Mutating a minibinder against YceD

The target is YceD, a gammaproteobacterial protein named for its role in the accumulation of large-subunit ribosomal RNA. Its site combines a nonpolar patch (M37, V126, L127, I131), neighboring acidic side chains, and a loop and helix running from P157 to K165.

Target sequence: MFSDTLPEHLNANRFIDAKEEISGPLEPQHYKRFSEMATLLPGGRAKVRGSRDPFGPRVVSGELQCEARMTCQRCLQPVTMTLEGSVRWGLVFSETEMQSLDKQLDPILIEEGQLLLRQAIEDELVLLLPIMPMHDSCDSGWIPDPEPGDVSEKESPFAVLASLKNEQGS

Starting binder: SEDRRYARAVLDGNYDELPPELRDALRGGRLPRRLHADGRRVRVEVPPDPTRAQQAVAVLAFLRALRAQ

Here is the predicted structure of the unmutated complex.
Amino acid sequence: MFSDTLPEHLNANRFIDAKEEISGPLEPQHYKRFSEMATLLPGGRAKVRGSRDPFGPRVVSGELQCEARMTCQRCLQPVTMTLEGSVRWGLVFSETEMQSLDKQLDPILIEEGQLLLRQAIEDELVLLLPIMPMHDSCDSGWIPDPEPGDVSEKESPFAVLASLKNEQGS
Amino acid sequence: SEDRRYARAVLDGNYDELPPELRDALRGGRLPRRLHADGRRVRVEVPPDPTRAQQAVAVLAFLRALRAQ
Repeated sequence: MFSDTLPEHLNANRFIDAKEEISGPLEPQHYKRFSEMATLLPGGRAKVRGSRDPFGPRVVSGELQCEARMTCQRCLQPVTMTLEGSVRWGLVFSETEMQSLDKQLDPILIEEGQLLLRQAIEDELVLLLPIMPMHDSCDSGWIPDPEPGDVSEKESPFAVLASLKNEQGS
Repeated sequence: SEDRRYARAVLDGNYDELPPELRDALRGGRLPRRLHADGRRVRVEVPPDPTRAQQAVAVLAFLRALRAQ
């Protein structure tokens, strides 16, 4: 049996113009940055396809799914987390184009005509990781209280970011 | 969303795309170590010398918690 390996890169314009679609397994050995955060289990898959409306942005849409082993933050034992997500990438060829891209699209800057597919997929996988992985139920008695030293919103360096978001509206 | 764009900028090492306060916090190692997940807080475990992937996940979690306010 053959398993189609997702390529490291694609010709971006050809992928979009021909409305290509590709799918394949998520192979752990190709995602080293993800492996810093979780163990990618066998059986994951990704699917992506190119499209472009007339005069519109170049879009790659797709789905990712996999399982990852992490450490449960309640009981500190291994836990398997199911990761599923959709992607909607806007391919851009300059920083100026990135600034004007529809905000509903995640920009990917294309250099030398190449979409670095594995890198883009790995970025999405990392951003799918749960902040606080936990079993649905496990015997710790209860979720630990916050530790002393947690940053209040008013003292956080991120408090400025909350102000910026409010100025942009909701 | 803008939160994801900031997180992706961190993954790519494009810290100049971040608001100055966030950029300075990331480069100075001053990310909050923990925020509560209940309400407006997110409990995030950030090591003292985080990788860009760890920074990105923490940034995304923190921004989403702040937006929930």

The 69-residue binder has three helices and two strands. Helix 1 faces the target's D106, D123 and E124, helix 2 lies against its P157 to L161 stretch, and helix 3 spans the nonpolar patch. All structures and binding changes here come from computer prediction, with nothing measured at the bench. Mutations are always in the binder, and each mutant is compared with the current lead, initially the starting design.

1. If L11->A, E21->H and T51->E are introduced, binding is predicted to weaken greatly. The mutant has no reliable pose. In the lead, L11 rests on target D123 and L127, E21 lies against target V160, and T51 grazes target E36. Alanine would give up packing and glutamate could repel the target's E36, but these effects cannot be separated.

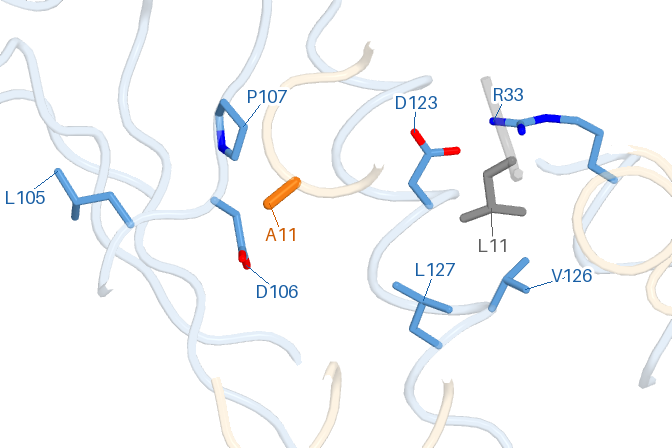
L11->A overlaid on the lead's pose near target D123, V126 and L127, with the old side chain gray, the new one orange and target residues blue. Throughout, dashed lines are the polar contacts of just the one model drawn; a bond that most other predictions lack is treated as absent in the text.

2. Here E2->R, R40->Y and R43->Y are examined, and predicted binding is essentially unaffected. R2 picks up target E167, Y40 remains without a steady partner, and position 43 trades faint contacts with target P144 and D145 for faint ones with M132 and E147. The binder shifts, gaining hydrogen bonds to target S163 and E167 while its L22 and L31 leave target F158. Gains and losses may cancel, and the lead stays.

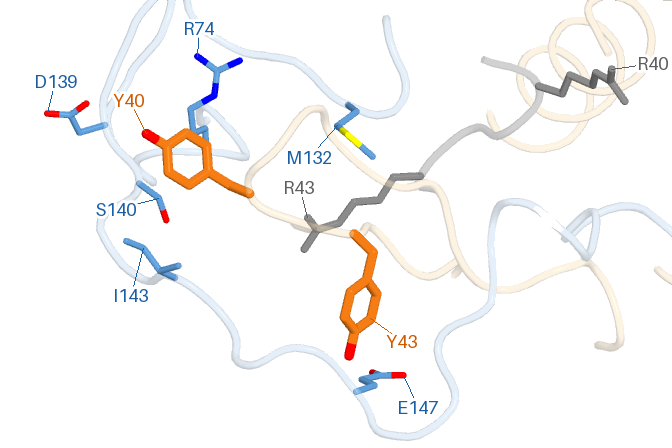
R40->Y and R43->Y in the mutant's pose, near target R74, M132 and E147.

3. In this binder, L31->H, R43->W and A56->M sharply reduce predicted binding, leaving no dependable pose. Histidine would be a more polar partner than L31 for target F158, and methionine adds bulk where A56 just reaches target L127. Position 43 has already accepted an aromatic ring, so I suspect the other two more.

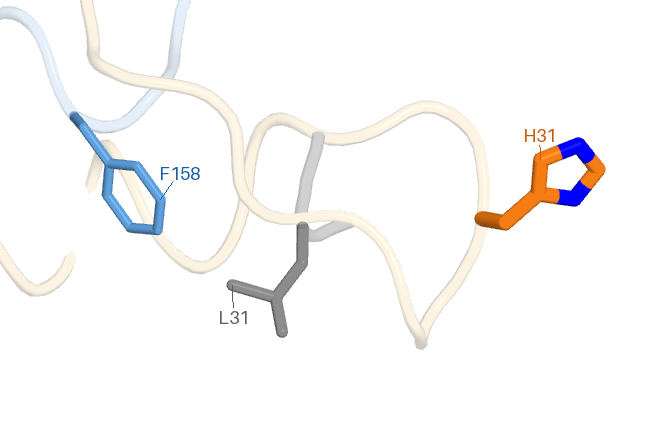
L31->H overlaid on the lead's pose beside target F158.

4. The next mutant carries R30->K and A56->L, and modelled binding worsens severely. The binder cannot be placed with confidence. R30, in a loop, only brushes target P157, and lysine keeps its charge. That points tentatively to position 56 in helix 3, again made larger.

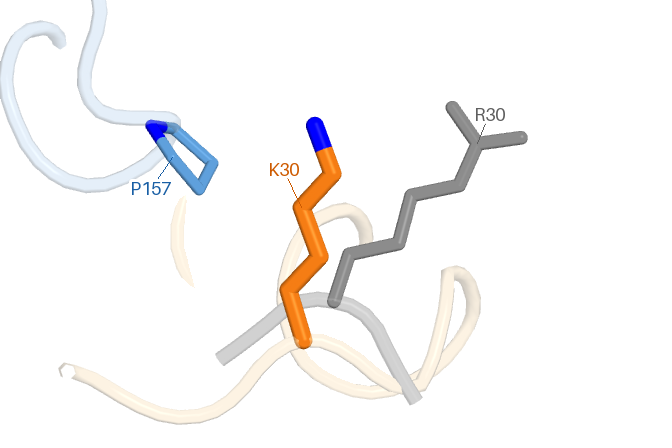
R30->K overlaid on the lead's pose beside target P157.

5. The E2->L, D12->E, V57->R mutant is likely to bind far less avidly than the current lead. No convincing pose emerges. E2 has no steady contact to lose, glutamate at 12 keeps a negative charge near target D123, and arginine replaces a valine lying on target M37 and V126. This mutant alone cannot tell us which matters.

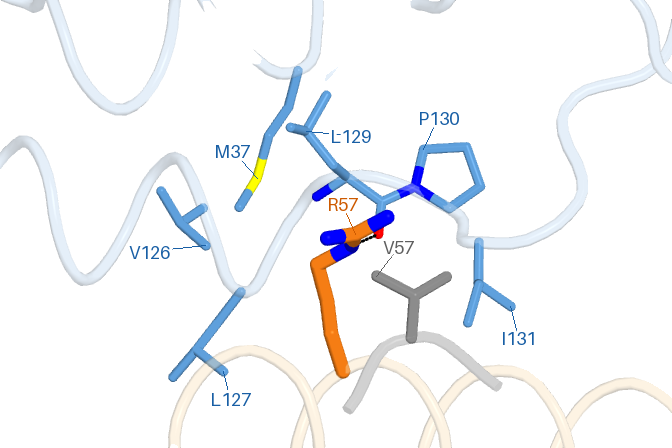
V57->R among target M37, V126, L129 and I131.

6. If D12->R, V57->R and A58->V are introduced, binding is expected to improve. R12 turns a like-charge encounter with target D123 into a salt bridge and hydrogen-bonds to the backbone of target P107. R57 keeps the valine's partners, extends along target L129 and I131, and hydrogen-bonds to the backbone of target P130. V58 lightly touches target I131, while binder R4 loses its salt bridge to target D106. Since mutant 5 also has R57, its effect evidently depends on the accompanying changes. All three mutations are carried forward.

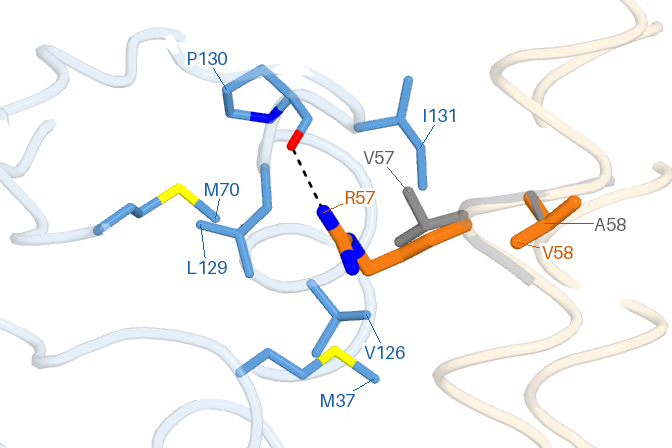
V57->R and A58->V beside target M37, V126, L129, P130 and I131.

7. Here R33->N and L35->F are examined, and predicted binding is enhanced. Binder position 33 has no steady partner either way. In strand 1, position 35 swaps a glancing contact with target I131 for one with E153, and binder L63 slips off target L161. These contacts do not explain the gain. Both mutations join the lead.

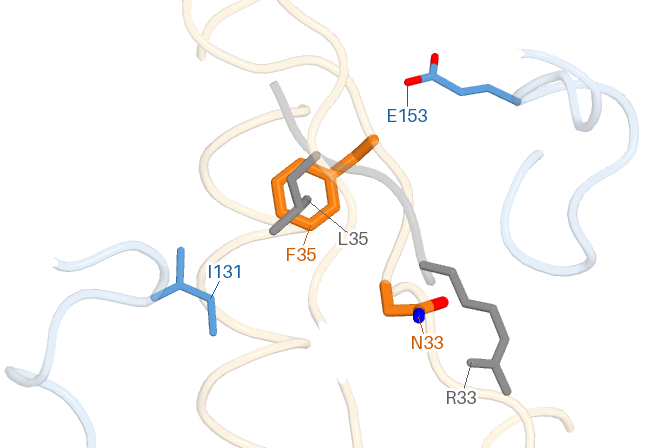
L35->F and R33->N, with target I131 and E153.

8. In this binder, A56->L alone greatly reduces predicted binding, and no trustworthy pose remains. The alanine makes only slight contact with target L127, yet all three mutants that enlarge it lose their pose. I infer that there is little room here, either against the target or within the binder's own fold.

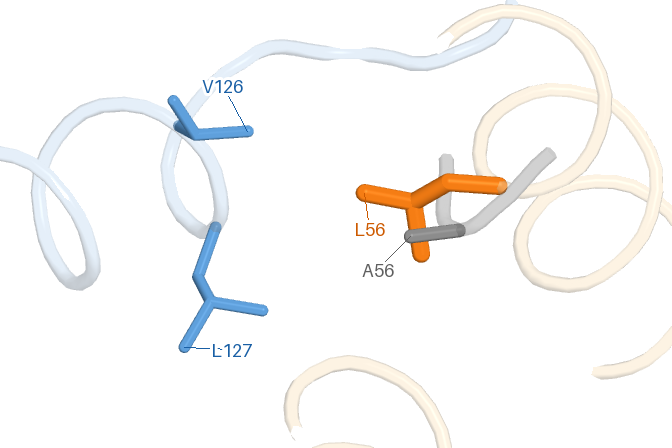
A56->L beside target V126 and L127.

9. With L60->V and L63->Q, computed binding worsens greatly. The shorter valine scarcely reaches target L127, on which L60 sits, and position 63 moves from brushing target L164 to brushing L161. The binder shifts, and its V44 leaves target I131. Helix 3 probably needs nonpolar bulk at one or both positions.

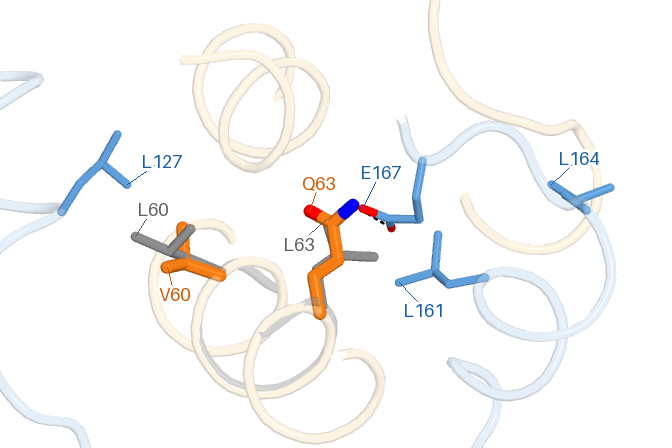
L60->V and L63->Q near target L127, L161 and L164.

10. The R40->K mutant is likely to bind about as well as the current lead. Lysine keeps the charge and loses only a fleeting contact with target M134. Together with the earlier tyrosine, this suggests a tolerant position in strand 2. The lead retains R40.

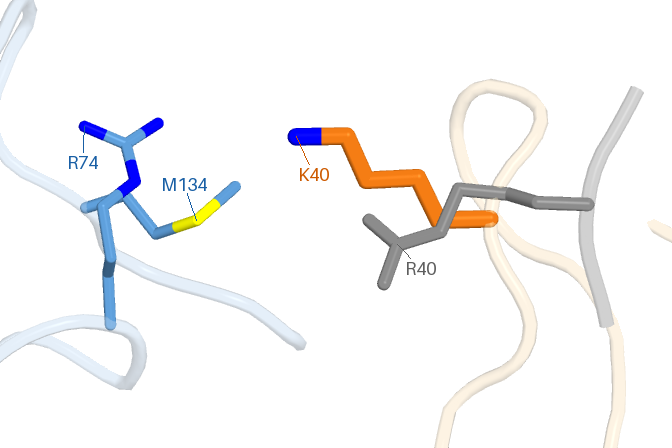
R40->K near target R74 and M134.

11. If L31->R, R43->M and L60->T are introduced, binding is predicted to weaken greatly. The binder adopts a different pose, in which positions 31 and 43 lose their light contacts with target F158 and E147. T60 leaves target L127 and only grazes M37 and V126. As in mutant 9, shortening L60 is a plausible cause, though it is not isolated.

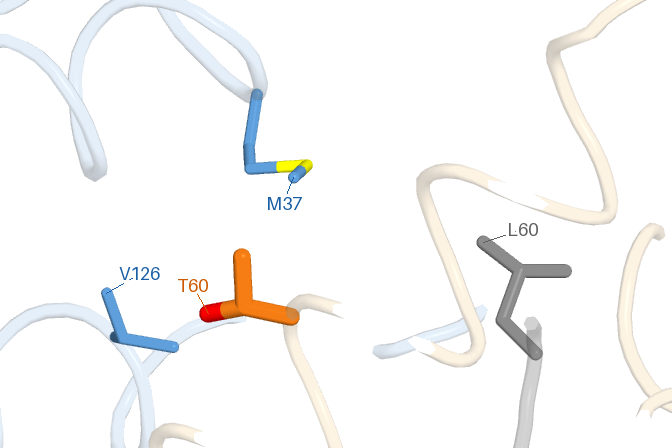
L60->T in the mutant's pose, near target M37 and V126.

12. Here R8->F and R57->W are examined, and predicted binding is diminished. F8 spreads over target D106, D123, E124 and L127 but cannot make arginine's salt bridges to D106 and E124. W57 keeps much of the nonpolar packing, drops target V126, and moves the backbone hydrogen bond from target P130 to L129. Covering carboxylates with an uncharged ring is probably a poor trade, although the tryptophan may also contribute.

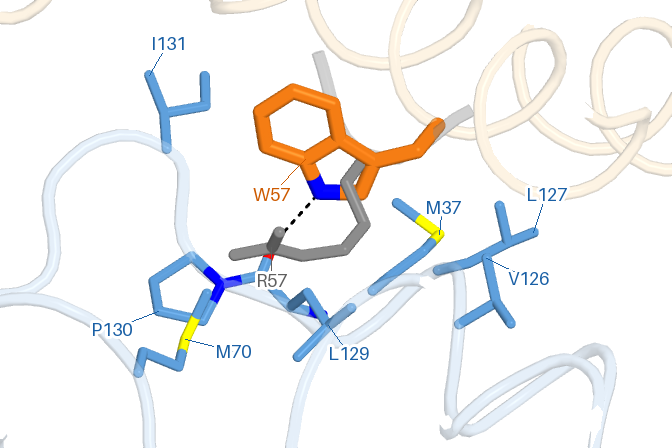
R57->W among target M37, V126, L129, P130 and I131.

13. In this binder, R4->Q, R30->Y and Q69->D sharply reduce predicted binding. Q4 loses a faint contact with target D106, and D69 loses those with target E153 and K165, while Y30 adds target F158 to its packing on P157. The contacts hardly account for so large a drop. All three changes make the binder more negative, which may suit this acidic surface poorly.

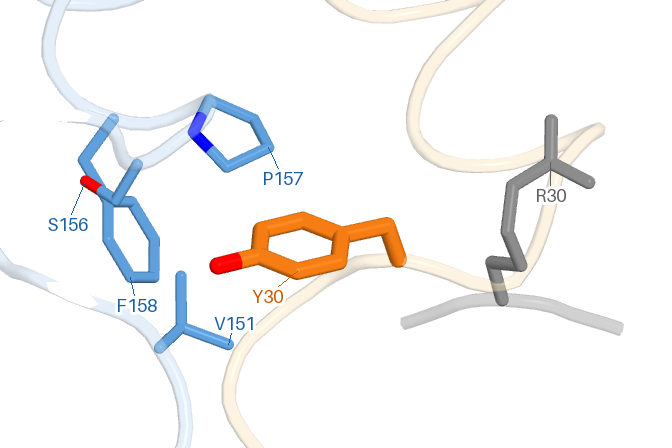
R30->Y beside target P157 and F158.

14. Next comes Q54->L, and modelled binding improves. Q54 in helix 3 lies against target M37, whereas leucine touches it only lightly, so added contact is not the explanation. Leucine favors helices and spares a polar amide from sitting beside methionine, either of which might help. L54 is carried forward.

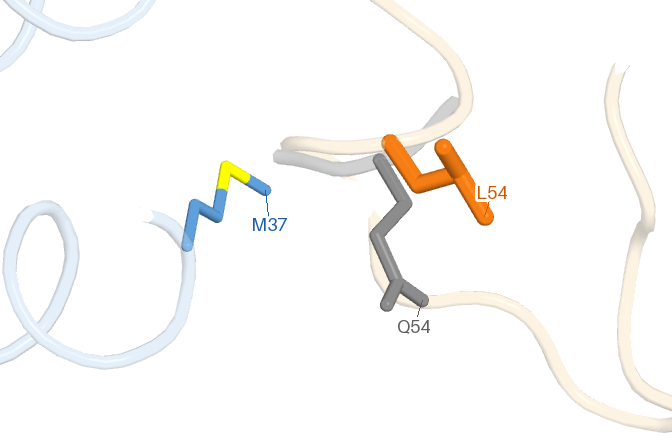
Q54->L beside target M37.

15. The R57->E, L66->V mutant is likely to bind far less avidly than the current lead. E57 still lies on target M37, V126 and L129, but gives up I131 and the P130 hydrogen bond, instead packing on target L127 and bonding to its backbone. V66 no longer reaches target L161, and binder H36 loses its backbone hydrogen bond to target E153. Both the reversed charge and the shorter reach could be costly.

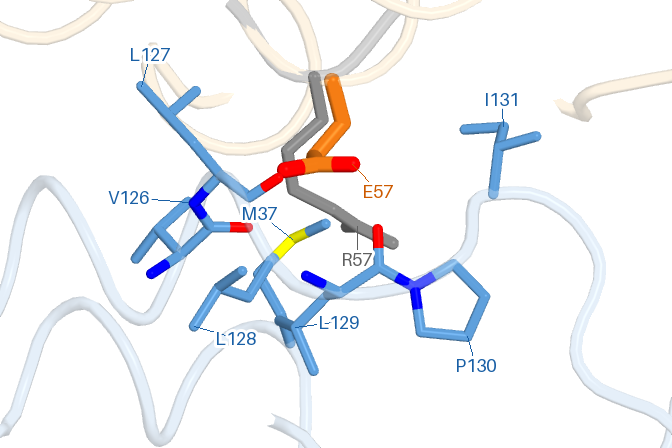
R57->E among target M37, V126, L127, L129, P130 and I131.

16. If L11->R and R57->L are introduced, binding is expected to weaken greatly, with no credible pose. L11 rests against target D123, and arginine there might crowd the neighboring R12. Leucine at 57 could not donate arginine's hydrogen bond to the target's P130 backbone. Either may be responsible.

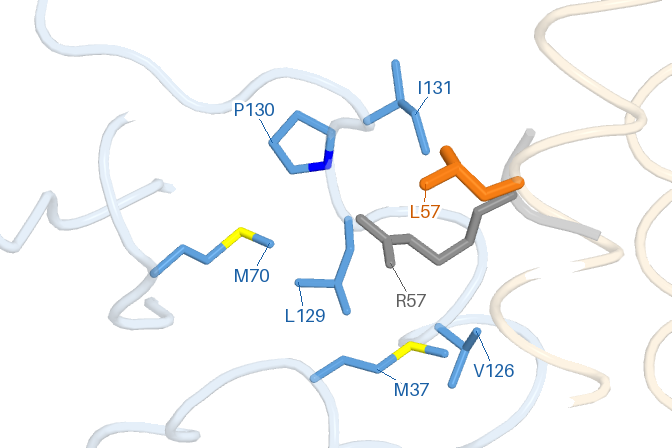
R57->L overlaid on the lead's pose, near target M37, V126, P130 and I131.

The best design overall is mutant 14, carrying D12->R, R33->N, L35->F, Q54->L, V57->R and A58->V. Its modelled interface is confident, and its predicted binding is far better than the starting design's.

Final binder: SEDRRYARAVLRGNYDELPPELRDALRGGRLPNRFHADGRRVRVEVPPDPTRALQARVVLAFLRALRAQ

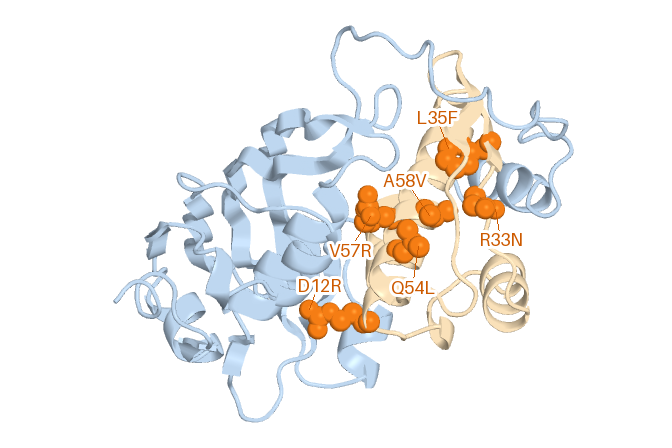
The final complex, with the target pale blue, the binder pale orange and the side chains that differ from the start as orange spheres.

For this target, the predictions favor a largely nonpolar helix 3 supported by well-placed arginines. Binder R8 and R12 pair with target D106, E124 and D123. R57 lays its long chain across the nonpolar patch and hydrogen-bonds to the target's P130 backbone, though it is never tested alone. Nonpolar binder residues complete the interface: L60 on target L127, V44, V58 and A61 on target I131, F62 on target F158, and L22 and L66 on target L161. Leucine is preferred to glutamine at 54, the N33 and F35 pair is favored for unclear reasons, and position 40 looks permissive.

The clearest thing to avoid is a bulky residue at 56. On the weaker evidence of combined mutations, the predictions also disfavor shortening L60 or L66, replacing L11, L31 or R57, and removing positive charge from helix 1 where it faces the target's acidic side chains.